User: Which surface of this GTP-binding protein does the nanobody cover?

Target: MSDTKKPEKPLVLKVLTAGEGGVGKTTLLHRYIEGEFQANTKMTIGVQFFLKELELNSKKVILQIWDFGGQERFRMLLKSYANGAKGALLLFDLTRPLTLDRIDEWVNICRSDDPDLPIIFLGTKFDLKDQVSIEDDYILEFVERFNLVTYLKTSSKSGRNVHKSFEILSENILKHLELI

Starting nanobody: QVQLQESGGGLVQPGSSLRLSCAASGFTFSEEEMHWVRQAPGKGPEWVSIISEDGDYTNYATSVKGRFSISRDNPSKTLYLQMNSLRPEDSAVYYCARGPIPSPRKLRELSKGYRGQGTQVTVSS

Predicted complex (target, then binder):
Amino acid sequence: MSDTKKPEKPLVLKVLTAGEGGVGKTTLLHRYIEGEFQANTKMTIGVQFFLKELELNSKKVILQIWDFGGQERFRMLLKSYANGAKGALLLFDLTRPLTLDRIDEWVNICRSDDPDLPIIFLGTKFDLKDQVSIEDDYILEFVERFNLVTYLKTSSKSGRNVHKSFEILSENILKHLELI
Amino acid sequence: QVQLQESGGGLVQPGSSLRLSCAASGFTFSEEEMHWVRQAPGKGPEWVSIISEDGDYTNYATSVKGRFSISRDNPSKTLYLQMNSLRPEDSAVYYCARGPIPSPRKLRELSKGYRGQGTQVTVSS
């Protein structure tokens, strides 16, 4: 049993942020990075990604977070960007039910390299909750149908569940990779 | 040590009311959304209701909407479910659960600390 070599090196995890245009993908990332956005922004093939360090279960992790914002119409390109991803946040807008219409296509993009990729389902803009009319058991049907990890309601304005979304995703990626 | 303990179940007639309680300890209760889920014999788990951290948002499964009311008291770290107009199909073991809504398939896999042991509700004519 000598496979413990280099246990202290940070683990780099590529993660995606996906969903229809206008659901708040970039805004979520801005809130999560909180003041580190400019320093951590990288460009590759017209898509930005961000680096964020965190520690989970005594493991140092670096999230490489790919923002699909602004590129939603280029399906073949997004499938290429999904190569090597270890997890995804899939966003829809709680105030705009039509942002649920193509969830199957987004799941397919995110899972183009790994059919069992962990995906967290995020209902965004919860700060506008008086405009939310989508039933939670309807949303849970998507979670079941696509074997998503879980469903959270987020607000980038208040910060509700923003950090928790990345924490839960990261934990599930580590479980999926059998590292915890 | 995280613990959730449900109580208040029992055997009642159709049309009756019951109030379930869930006592929480070992985590910051006021920072967690809370849920009720239920499981009838021979069936998969069914999500019932959610309440947000501050109690400002609640929602219900369509099967119980209008009859059930979720509430919480953060100082006493207690979650409640008021169940009115009970029907035989409401018979189940009821669990409180903390954190995000799990997928229906994963409700049975929740470790201790994310759900309690449950309380039996039986509605029988």

Model: It covers a strand and the neighbouring helices and loops. With each chain numbered sequentially, acidic CDR1 and CDR2 residues pair with target K129, R160 and K164, while CDR3 lies against target L140, Y151, L152 and I168. All structures and outcomes here are computed predictions, unverified by measurement.

User: Where does the design with P100->G, K106->F and E109->L land relative to the start?

Model: Above it, in prediction, so it becomes the parent. Glycine gives up proline's packing against target T150, L152 and I168, F106 settles on target V149 and T150, and L109 grazes target K175. The binder shifts, gaining a backbone hydrogen bond to target Y151 but losing a salt bridge to target E144. Glycine's flexibility may help, though no change is isolated.

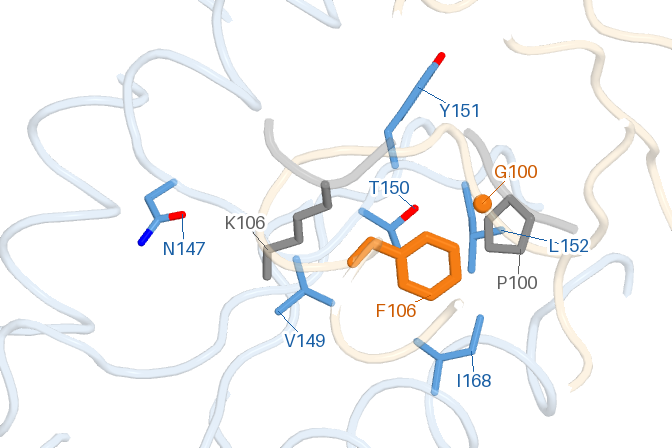
P100->G and K106->F near target V149, T150 and L152, with old side chains gray, new ones orange and target residues blue. In every panel, a dashed line is a polar contact in that particular model; some don't hold up in repeat predictions, and the text doesn't count them.

User: What's the verdict on E33->D with S103->I?

Model: Unfavourable, with much weaker predicted binding. The parent's E33 engages target R160 and N161, and S103 hydrogen-bonds to the target backbone at L148 and V149. Aspartate shortens the reach and isoleucine lacks the hydroxyl, but no reliable structure emerges to show which matters.

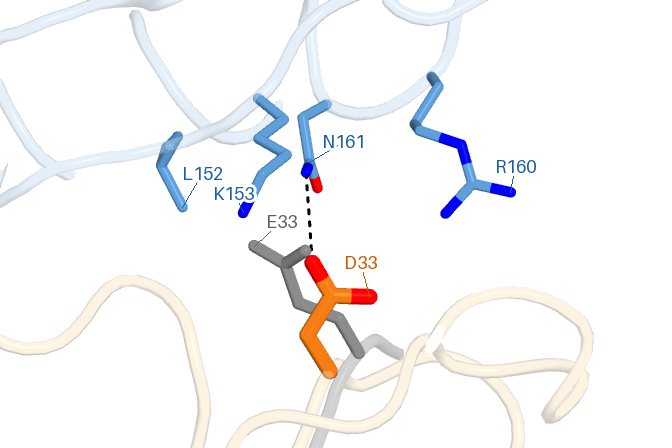
E33->D near target R160 and N161.

User: Is R98->K with G100->P harmful or helpful?

Model: Very harmful, the model suggests, and the binder's placement becomes uncertain. R98 sits near the like-charged target K164, and lysine keeps that charge. Proline may restrict the loop where G100 skims target T150 to L152.

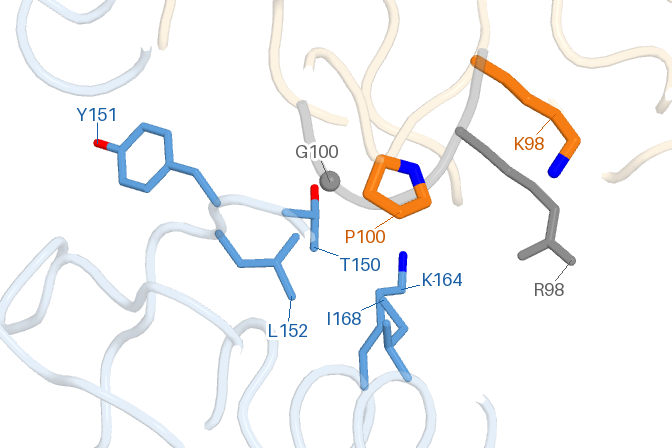
R98->K and G100->P near target T150, L152 and K164.

User: Stronger or weaker binding with E32->D, E33->D, G100->L and I101->L?

Model: Much weaker, as computed, with no dependable pose. The parent's glutamates pair with target K164 and R160, while I101, next to the tiny G100, rests on target D136, L140 and Y151. Either region could be responsible.

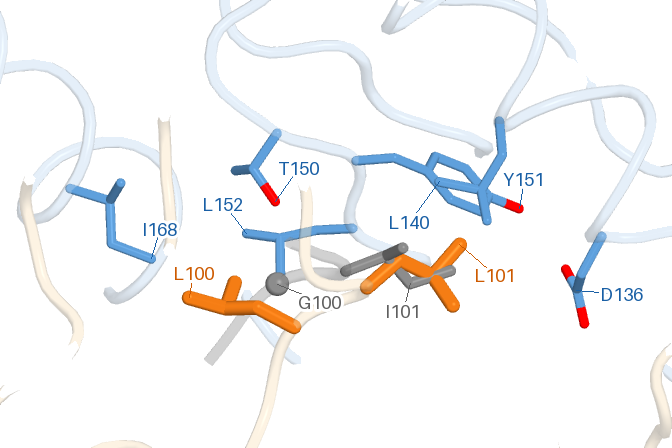
G100->L and I101->L near target L140, T150 and Y151.

User: With only E32->D and E33->D, does the binder become less sticky?

Model: No, it is predicted to be stickier, and this is the new parent. D32 keeps the salt bridge to target K164, and D33 keeps the links to target R160 and N161, so contacts don't explain the gain. The earlier setbacks now point to the leucine pair and, less directly, S103->I.

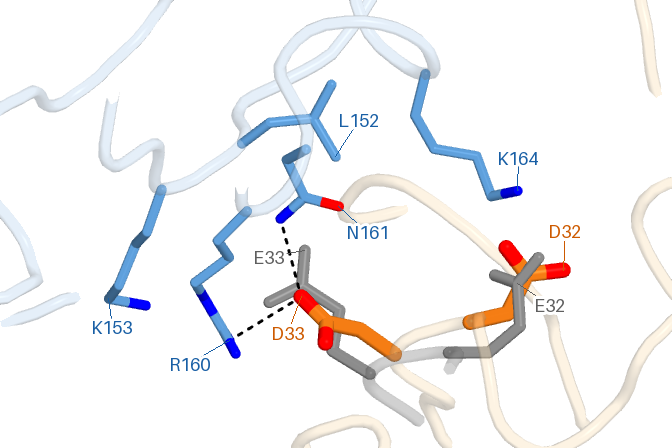
E32->D and E33->D near target R160, N161 and K164.

User: Where does I101->L with L110->E land relative to the parent?

Model: Below it, by prediction. L101 preserves isoleucine's contacts with target L140, T150 and Y151, but E110 loses leucine's packing against target E171, N172 and K175. An acid may be unwelcome near target E171.

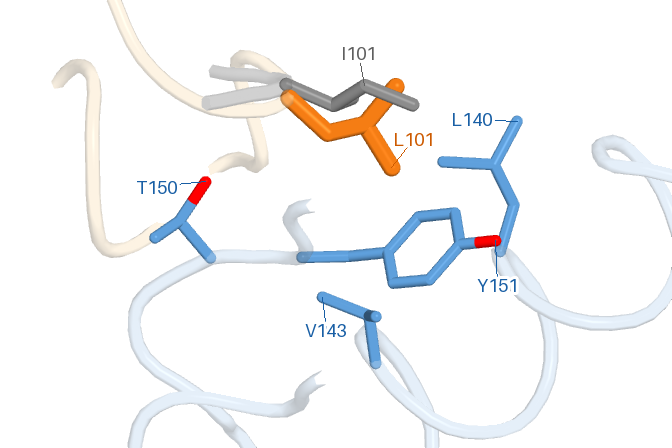
I101->L near target L140, T150 and Y151.

User: What's the verdict on S103->L, R108->S, L109->R and L110->R?

Model: Favourable: modelled binding improves, and all four carry forward. L103 trades serine's hydrogen bonds for a backbone-to-backbone bond with target V149 and packing on target Y151, whose ring plausibly suits a nonpolar neighbour. R110 swaps helix packing for a backbone hydrogen bond to target K175, R109 leaves target H176, and position 108 has no lasting contact either way. The binder also shifts, bringing its H35 onto target Y151 and its T62 away from target D137.

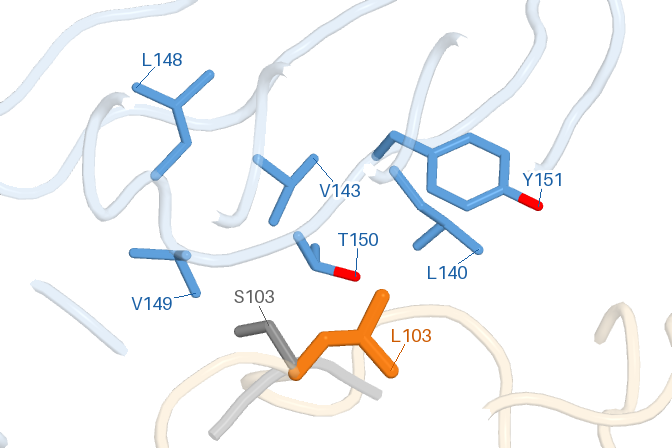
S103->L near target V149 and Y151.

User: Are G100->P, L103->S, R110->L and S111->A together harmful or helpful?

Model: Very harmful, according to the prediction. P100 and L110 regain their earlier packing, and position 111 still makes no stable contact. However, the binder shifts, and both H35 and residue 103 let go of target Y151. Covering that ring may matter more than the recovered contacts.

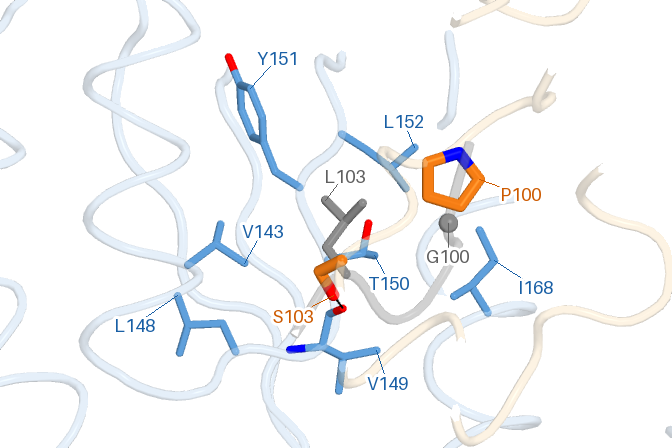
L103->S and G100->P near target V149, Y151 and L152.

User: Which word fits binding after D32->Y, G100->D and P104->F: stronger or weaker?

Model: Weaker by far, in a prediction that cannot place the binder reliably. Tyrosine removes the charge paired with target K164, aspartate puts a charge near the nonpolar target L152 and I168, and phenylalanine replaces a compact proline lying on target V143. Any could contribute.

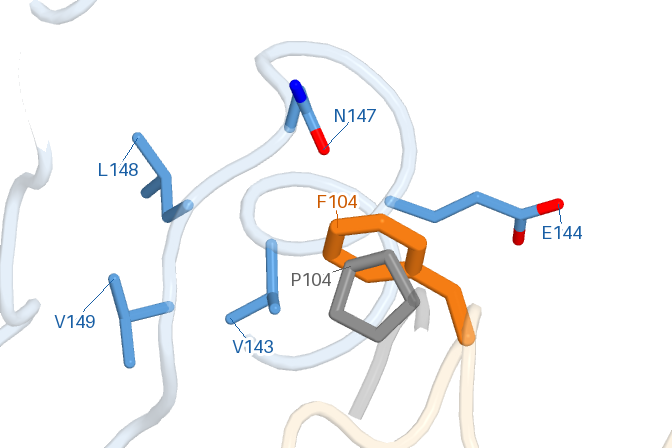
P104->F near target V143 and E144.

User: Do D56->E, L103->E, P104->A and Y114->W make the binder less sticky?

Model: Yes, it is expected to be far less sticky, and its pose is unresolved. The parent's D56 only brushes target K129, whereas L103, P104 and Y114 rest on target Y151, V143 and E171, respectively. Losing nonpolar packing, or tyrosine's hydrogen bond to that glutamate, may be costly.

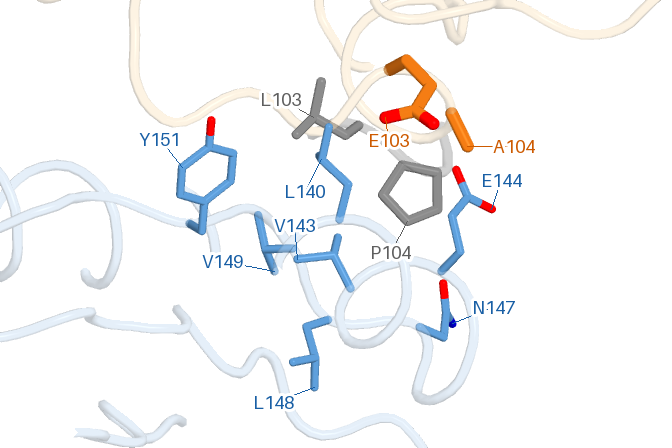
L103->E and P104->A, overlaid on the parent's pose, near target V143 and Y151.

User: Where does a design with I50->V, S52->D, D56->L and K112->Q land?

Model: Far below the parent, as modelled. D52 gains salt bridges to target K129 and R160, and L56 still brushes that lysine. V50 and Q112 lose only faint contacts with target Y151 and K175. These contacts don't account for the drop.

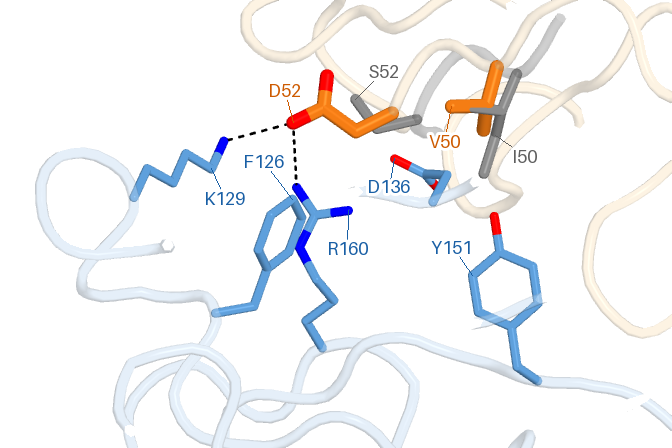
S52->D and I50->V near target K129, Y151 and R160.

User: What's the verdict on Y57->V, N59->R, G100->Y and I101->Q?

Model: Unfavourable: predicted binding falls sharply, leaving no trustworthy pose. Valine cannot reproduce Y57's aromatic packing on target F126 or its hydrogen bonds to target D136 and K153. Arginine may disturb N59's bonds to target E135 and D136, while Y100 and Q101 bring bulk and polarity beside target T150.

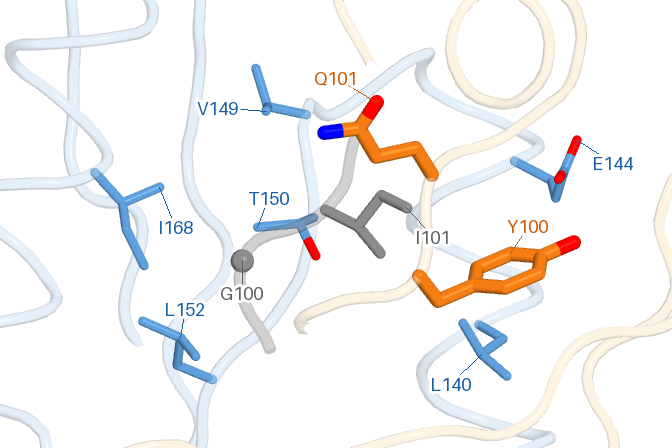
G100->Y and I101->Q, overlaid on the parent's pose, near target T150, L152 and I168.

User: Is N59->Y with Y114->W harmful or helpful?

Model: Very harmful, the computation suggests, with no clear bound arrangement. In the parent, N59 hydrogen-bonds to target E135 and D136, and Y114 to target E171. Larger side chains may misplace the donors these acids need, though neither change is tested alone.

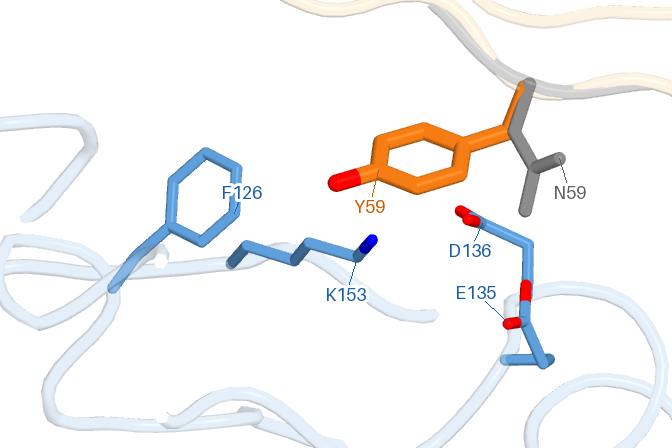
N59->Y, overlaid on the parent's pose, near target E135 and D136.

User: Stronger or weaker with H35->V, Y57->W, G100->T and R110->D?

Model: Much weaker, in prediction. T100 gains packing on target K164 and I168, but V35 and L103 both lose target Y151. W57 stays against target F126 without tyrosine's hydrogen bonds, and D110 merely grazes target K175. The losses seem to outweigh the new packing.

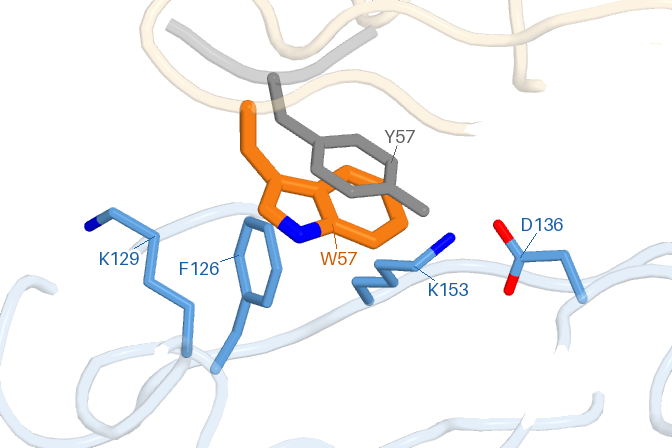
Y57->W near target F126, D136 and K153.

User: With G99->L, G100->L and L103->F, is the binder less sticky?

Model: Yes, far less, as modelled. Where the glycines made only light contact, L99 meets target I168 and L100 meets target L140 and Y151. F103 moves to target E144, H35 leaves target Y151, and Y57 loses its bond to target K153. The added bulk probably rearranges the loop unfavourably.

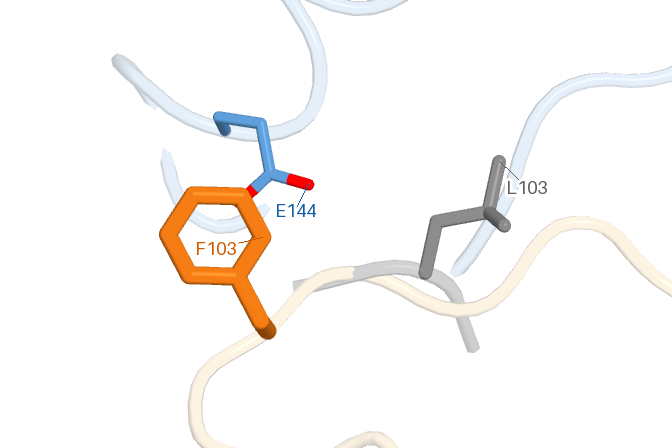
L103->F near target E144, with the parent overlaid on the new pose.

User: Which design is best overall?

Model: The one combining E32->D, E33->D, P100->G, S103->L, K106->F, R108->S, E109->R and L110->R. It is predicted to bind far better than the start, with a confidently modelled interface.

Its sequence: QVQLQESGGGLVQPGSSLRLSCAASGFTFSEDDMHWVRQAPGKGPEWVSIISEDGDYTNYATSVKGRFSISRDNPSKTLYLQMNSLRPEDSAVYYCARGGIPLPRFLSRRSKGYRGQGTQVTVSS

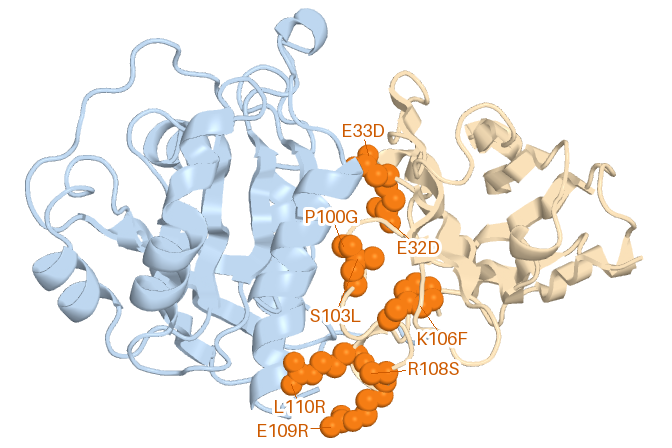
The final complex, with the target pale blue, the binder pale orange and side chains differing from the start as orange spheres.

User: What does this target want from a binder?

Model: The predictions favour short acids at binder positions 32 and 33, facing target K164 and N161, with binder E53 pairing with target R160. Binder Y57, N59 and Y114 supply hydrogen bonds to target acids, and binder W47 covers target L140. Along the strand, they favour glycine at binder position 100, backbone bonds from I101 and L103, and H35 and L103 against target Y151, with binder P104 on target V143 nearby.

They disfavour replacing G100, swapping out those hydrogen-bonding residues, or putting an acid at binder position 110. At position 103, being nonpolar seems insufficient, since designs with isoleucine or phenylalanine fare poorly. All changes come in groups, so these single-position preferences remain inferences.